# A nanobody against a glutathione S-transferase domain protein

The target was a glutathione S-transferase domain protein from Actinomycetes.

Target sequence: MEKIWHIADDADLAVARETGMYRMSTRGVTLESAGFVHCSYDHQVEDVAKALFAEDSDGLVVLVLDPDVLRSCGLTIRDEAESSSAGGEVYPHVYGPIPMDAVVAVRPAGFVDGEFVVGPPA

Starting nanobody, numbered sequentially rather than by an antibody scheme: QVQLVESGGGLVQAGGSLRLSCAASGFTSSNVIMAWFRRAPGKEREFVAAITVALGWLFYTDSVKGRFTISRDHAKNTVSLQMNSLRPEDTAVYYCATFSTRRRPYYWGQGTRVTVSA

A model of the two together, with the target as the first chain:
């Protein structure tokens, strides 16, 4: 099963470690607001990072998630298209808070010379 | 400098429709989210809908899903909120907002009033 990735700010991860649950959809949009955590497949993650995170990239991490683990926790995952994007690209949406016990790895991330770089698990 | 101007508010009967528009200027980056928030009398401002400018990702609060549609006109740099099947509880001042950093100052418009009568 293909892993899914979520680009997060380390401050939001710190809150999630204290509460046990990660509750952001994307930067600036909470799970409470949107109803799902917006995620990416690994082939999508660089373009997402460049489009949404490049101009404020200090303290980025990637949460690596396994769909089978998420489903075992009772979460629904839907592959849904974004209507405004050229080509109608499909992304995985996780419907509910992500228990920190379900995060397979946390990898530091950032930009080096304009490229999004994901480091080894912390 | 980012400037946001809302329009399209007004009085409408329950079950009716309105289309709000937000004209935005002063962006130097595509790393922005454009959003609609609303404030009902006596309540705090709440999120309604958002679109990521670069990727067109759409987000909606549960109470408006299926009734409201956020969209963006790239050529005119405007964001619209089509509001259908309006209910009295949608009565609020609607604000256009943008967010471009994790440090959280949204830039806010002045707001446009929507009143939905029973």
């Amino acid at each position: 099963m293909e892993k899914i990735w979520h680009i997060a700010d380390d401050a939001d991860l710190a809150v999630a470690r204290e509460t046990g649950m990660y509750r952001m959809s994307t930067r600036g949009v909470t799970l409470e607001s949107a109803g799902f955590v917006h995620c990416s497949y690994d082939h999508q993650v660089e373009d997402v990072a460049k489009a949404l995170f490049a101009e404020d990239s200090d303290g980025l991490v990637v949460l690596v998630l396994d769909p089978d683990v998420l489903r075992s926790c009772g979460l629904t995952i839907r592959d849904e298209a974004e209507s405004s994007s050229a080509g109608g690209e499909v992304y995985p949406h996780v419907y509910g808070p992500i228990p920190m016990d379900a995060v397979v790895a946390v990898r530091p991330a950032g930009f080096v010379d304009g490229e999004f770089v994901v480091g080894p698990p912390a | 400098q980012v400037q946001l101007v809302e329009s399209g508010g007004g009085l409408v009967q329950a079950g009716g429709s309105l289309r709000l528009s937000c004209a935005a200027s002063g962006f130097t980056s595509s790393n922005v989210i454009m959003a609609w928030f609303r404030r009902a009398p006596g309540k705090e401002r709440e999120f309604v809908a958002a679109i990521t400018v670069a990727l067109g990702w759409l987000f909606y609060t549960d109470s408006v899903k299926g009734r409201f549609t956020i969209s963006r006109d790239h050529a005119k740099n405007t964001v619209s909120l089509q509001m259908n099947s309006l209910r009295p509880e949608d009565t609020a001042v609607y604000y256009c907002a943008t967010f471009s950093t994790r440090r959280r100052p949204y830039y806010w418009g002045q707001g446009t009033r929507v009143t939905v009568s029973a």

Every structure and binding outcome here was computed, not measured.

## CDR2 and CDR1 at the target surface

We began with F59E, and carrying it, the binder was predicted to bind far worse than the starting design. In CDR2, F59 had nestled among the target's T26, V29, A34, F36 and H38. The variant could not be placed reliably, but we can infer that a charged carboxylate made a poor replacement for a ring in such a largely nonpolar patch.

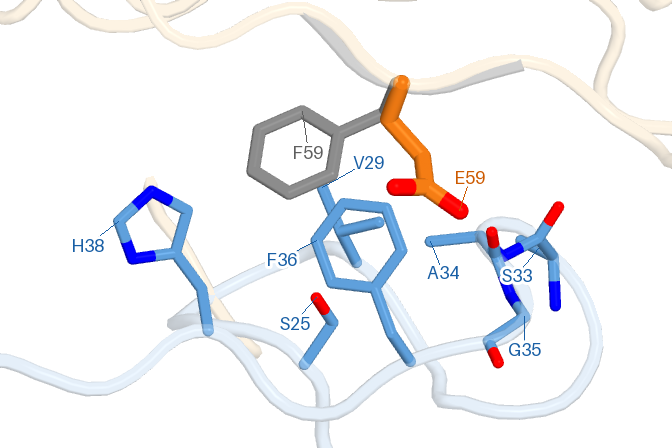
F59E laid onto the earlier pose near target V29, A34, F36 and H38, with the old side chain gray, the new one orange and target residues blue. Only one of the repeated predictions is pictured each time, with dashes for its possible hydrogen bonds; the description keeps to bonds found in a majority of the models.

Upon L58F, one position earlier, the complex was predicted to form far less readily. L58 had only grazed the target's F36, E82, S83 and S84, and the variant gave no trustworthy structure. Such light contacts did not explain the loss, though the larger ring may have disturbed the shape of CDR2.

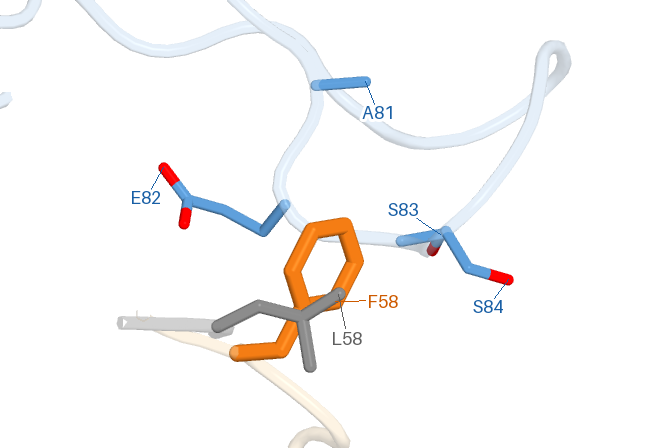
L58F beside target A81, E82, S83 and S84.

With N31W, in CDR1, predicted engagement with the target faded sharply. N31 had rested against the target's L52 and E55. Where the tryptophan would settle remained uncertain, and it may simply have been too bulky for that spot. The starting sequence remained our working design.

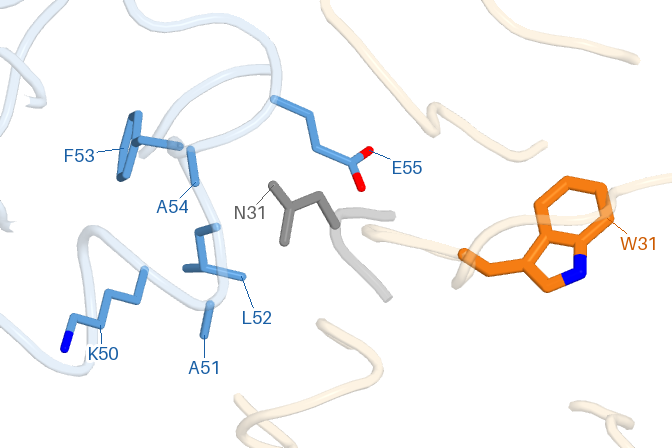
N31W laid onto the earlier pose near target A51, L52 and E55.

## CDR3 by the aspartates, CDR2 by the nonpolar patch

Carrying T101S, the binder was predicted to bind better than the working design. In CDR3, T101 had brushed the target's R27 and D56, whereas serine packed against D56. Dropping a methyl group while keeping the hydroxyl perhaps allowed a closer approach. S101 was carried forward.

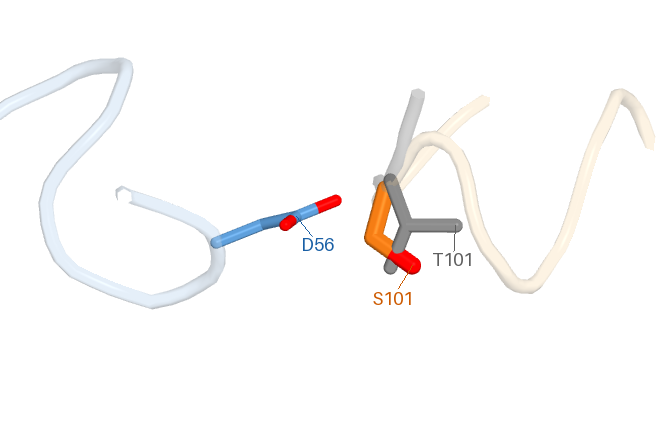
T101S beside target D56.

The next round paired G56S/F59T, and the complex was expected to form far less readily. In CDR2, G56 had lightly touched the target's E82 and S84, while F59 had covered the patch around target F36. Threonine would cover much less of it, and serine might restrict a turn that glycine allowed. With two substitutions and no dependable structure, we could not divide the blame.

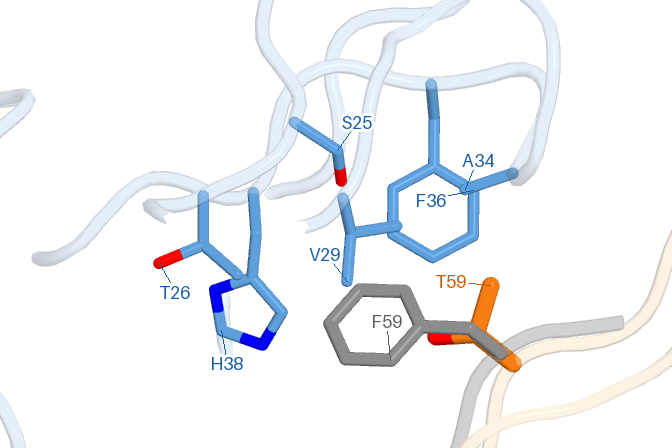
F59T laid onto the earlier pose near target T26, V29, F36 and H38.

The R102A variant's modelled engagement fell steeply. In CDR3, R102 had formed salt bridges with the target's D9 and D56, and packed against D9 and the like-charged R27. It had also hydrogen-bonded through its own backbone to target D56, and to the backbone of target D58. The variant's placement was uncertain, but alanine offered neither the reach nor the charge for those salt bridges, a plausible reason for the loss.

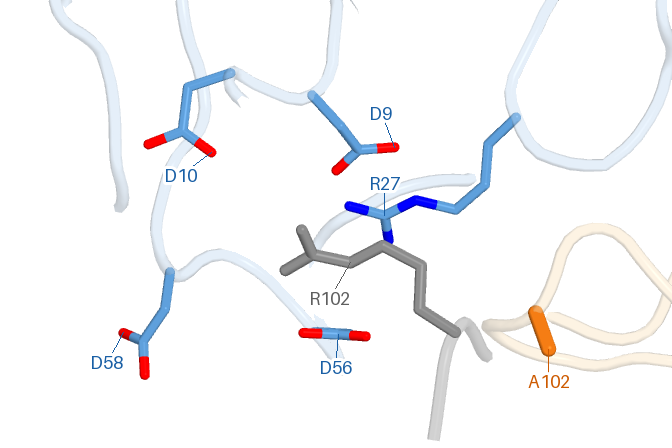
R102A near target D9, R27, D56 and D58.

## Around the target's R27 loop

Carrying I33L, the binder bound better than the working design in the prediction. In CDR1, I33 had skimmed the target's R27, G28 and V29, while leucine settled against V29. Moving the branch point one carbon outward may have improved that nonpolar fit. Elsewhere, binder S29 lost its hydrogen bond to target E55, and binder N31 its packing against target L52. Even so, L33 joined S101 in the working design.

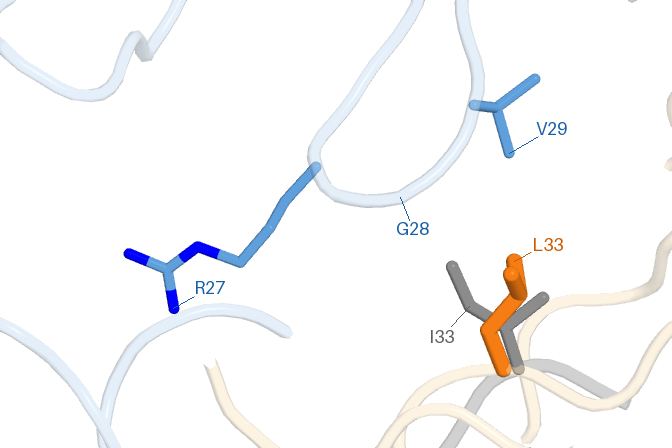
I33L beside target R27, G28 and V29.

Upon F99Y, the complex was predicted to form more readily. By then F99, in CDR3, lay against only R27 of the target, and tyrosine reached both R27 and G28. Keeping the ring while adding a polar tip may have suited this loop, although no hydrogen bond appeared for the hydroxyl. Binder S29 also regained its hydrogen bond to target E55, while binder S101 lost its packing against target D56. Y99 was kept.

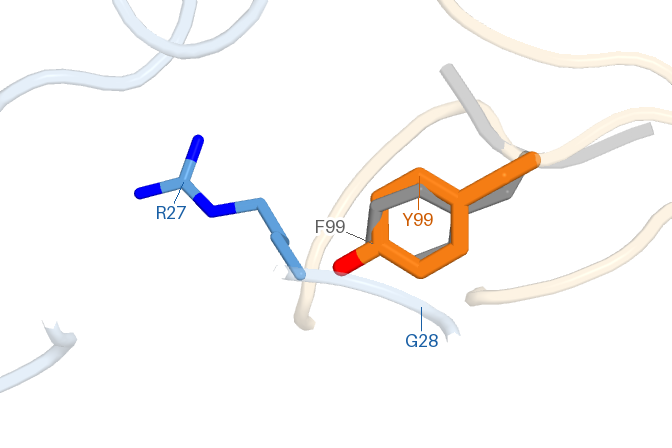
F99Y beside target R27 and G28.

For R102Y, computed engagement dropped far below that of the working design. The tyrosine still made contact, lying against the target's D9, A11 and R27, but the arginine's salt bridges and hydrogen bonds were gone. Taken with the alanine round, this suggested that bulk alone was not enough, and that these aspartates favored a positive partner.

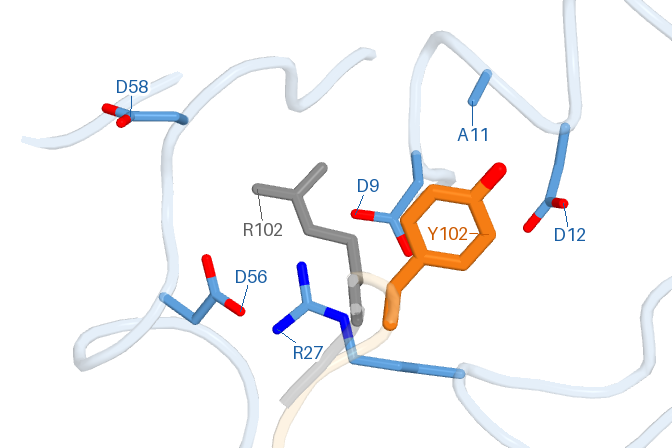
R102Y near target D9, A11, R27 and D56.

## Along CDR2

F59E then came up again, and carrying it, the binder was predicted to bind far worse than the updated working design. F59 had still occupied the patch around the target's V29, F36 and H38, and again no reliable arrangement emerged with glutamate. The gains elsewhere apparently could not make up for trading this ring for a charge.

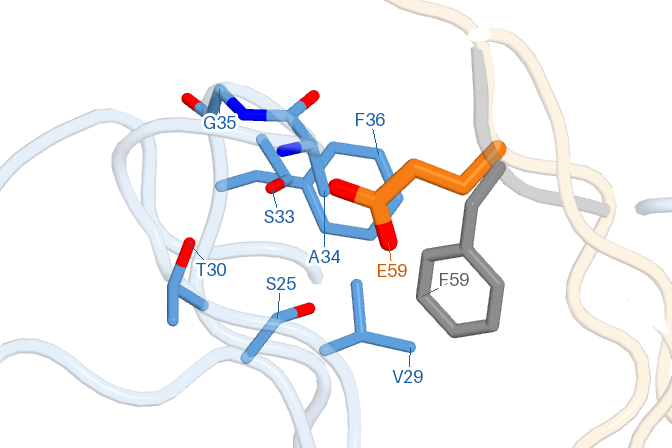
F59E laid onto the earlier pose near target V29, A34 and F36.

Upon G56K, the modelled complex formed far less readily. G56 had sat at the fringe of the target's E82 and S84, so you might have expected lysine to find a salt bridge, but no convincing structure emerged. Both variants that replaced this glycine fared badly, consistent with a need for its small size or backbone freedom, though only this round tested the position alone.

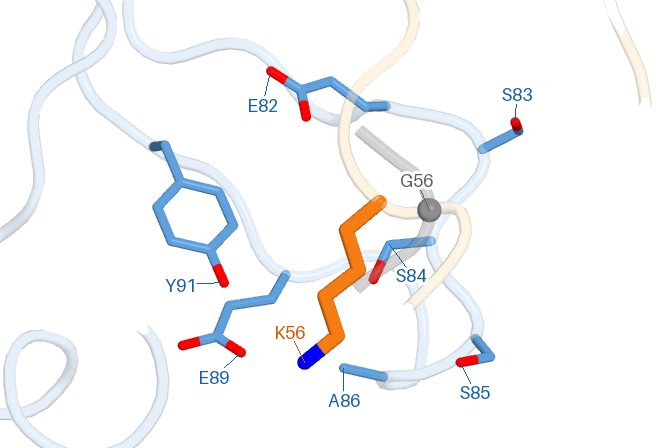
G56K laid onto the earlier pose near target E82, S84, E89 and Y91.

The L55T variant's engagement was predicted to fade greatly. L55 had leaned on V48 and A51, two nonpolar residues of a target helix. We had no dependable view of the new contacts, but a shorter, more polar threonine probably covered that surface poorly.

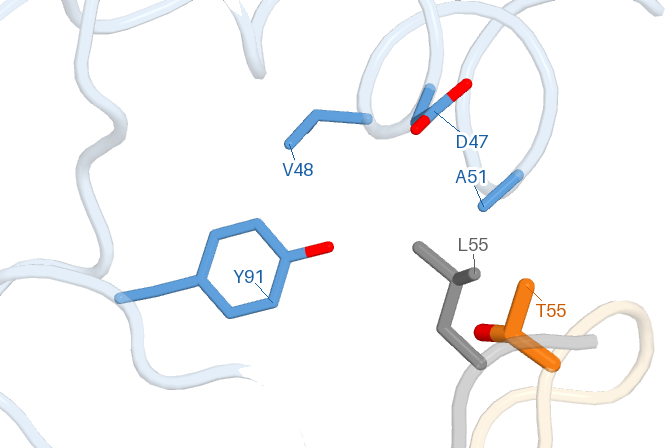
L55T near target D47, V48, A51 and Y91.

Carrying F59Y/Y106F, the binder was expected to bind far worse than the working design. One substitution added a hydroxyl to the ring by the target's F36 and H38. The other removed one from CDR3, where Y106 had hydrogen-bonded to the backbone of target G28. Crowding at the first site, a lost bond at the second, or both could have been responsible, and the variant's uncertain placement left that open.

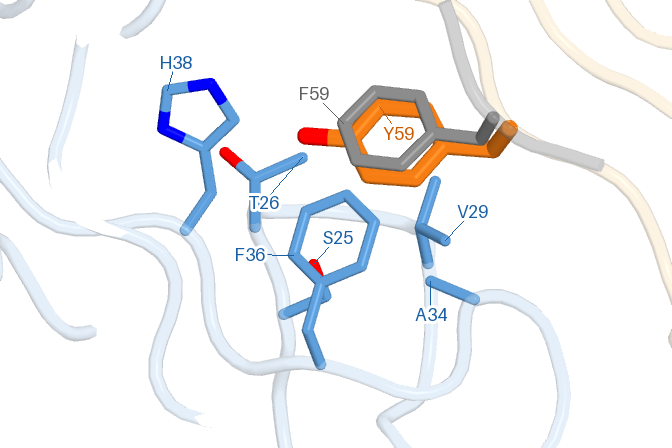
F59Y among target T26, V29, A34, F36 and H38.

Upon L55N, the complex formed far less readily in the prediction. Asparagine was close to leucine in size, but brought an amide to the position that had faced the target's V48 and A51. Its own contacts could not be established. With two polar replacements faring badly, the likely lesson was that this helix preferred a hydrophobic neighbor.

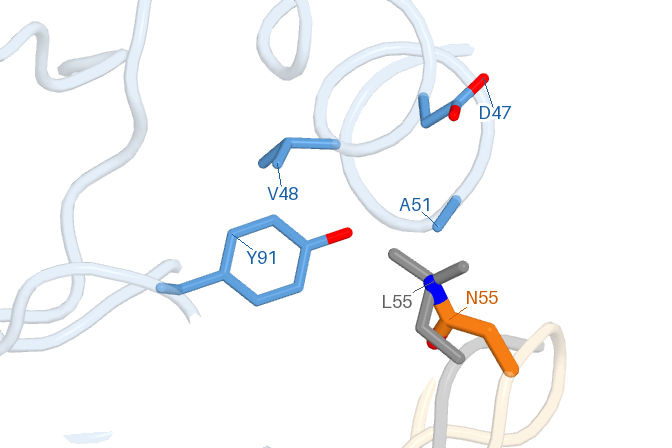
L55N near target D47, V48, A51 and Y91.

## CDR1 and the neighboring CDR3

With L33F, predicted engagement weakened greatly. In the working design at this stage, L33 made only glancing contact with the target's R27 and V29, and the phenylalanine variant could not be positioned with confidence. Since leucine had outdone isoleucine, I would infer that shape mattered here and that a rigid ring exceeded the available room.

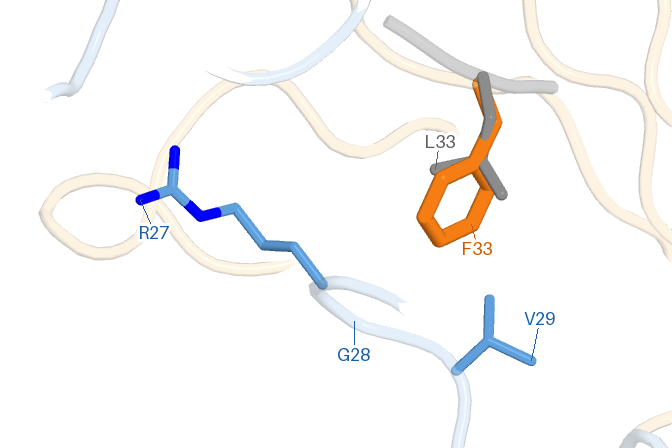
L33F beside target R27, G28 and V29.

Carrying V32I/P105Q, the binder was predicted to bind better than the working design. In CDR1, V32 had touched the target's L52, and the longer isoleucine reached both L52 and R27. Position 105, in CDR3, made no consistent target contact as either proline or glutamine.

Other contacts shifted too. The backbone of binder L58 gained a hydrogen bond to target E82. Binder R104 took over the salt bridge to target D9 from binder R102, along with its proximity to the positive target R27. Removing proline may have let CDR3 rearrange, but neither substitution was tested alone, so neither could claim the gain. Both were kept.

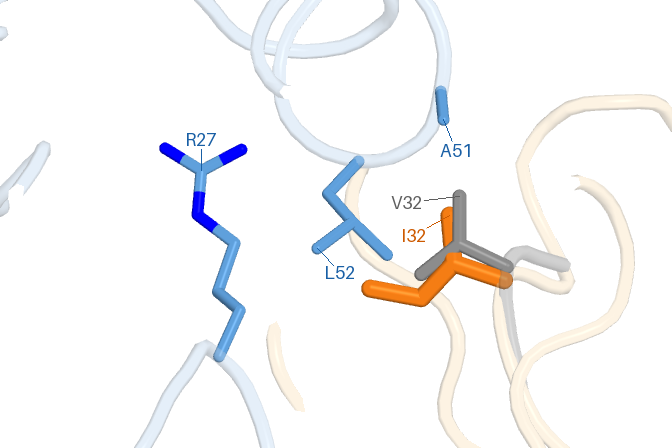
V32I near target R27, A51 and L52.

## The whole interface

The best design overall carried V32I/I33L/F99Y/T101S/P105Q. It was predicted to bind far better than the start, and its interface was modelled with confidence.

Final sequence: QVQLVESGGGLVQAGGSLRLSCAASGFTSSNILMAWFRRAPGKEREFVAAITVALGWLFYTDSVKGRFTISRDHAKNTVSLQMNSLRPEDTAVYYCATYSSRRRQYYWGQGTRVTVSA

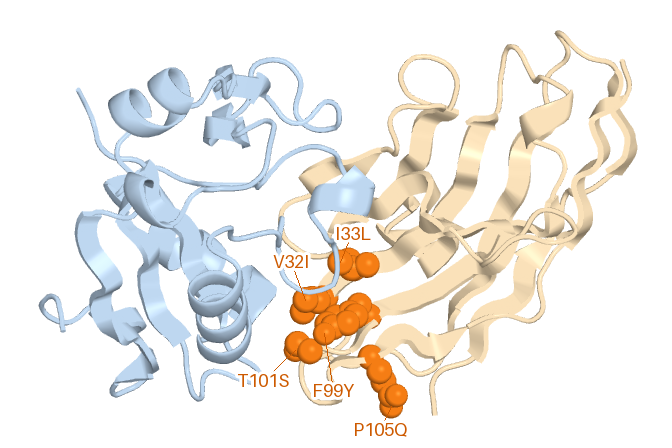
The final complex, with the target pale blue, the binder pale orange and side chains that differ from the start as orange spheres.

So what did this target want from a binder? The predictions favored a hydrophobic CDR2, with F59 on the patch around target F36 and L55 against target V48 and A51. Between them, binder W57 contacted the target's H38, V48, L52, E82 and Y91, although it was never varied.

In CDR3, they favored an arginine within reach of the target's D9 and D56, supplied first by R102 and finally by R104. Binder Y99 lay along target R27 and G28, and binder Y106 hydrogen-bonded to that glycine's backbone. Modest adjustments brought the predicted gains: serine at binder position 101, leucine at 33, tyrosine at 99, and isoleucine at 32 together with glutamine at 105.

On the binder, the predictions argued against a negative charge at 59, polar side chains at 55, replacing G56, and stripping the charge from the arginine facing the aspartates. They also disfavored larger aromatic rings at 31, 33 and 58, even where the existing residue touched the target only lightly.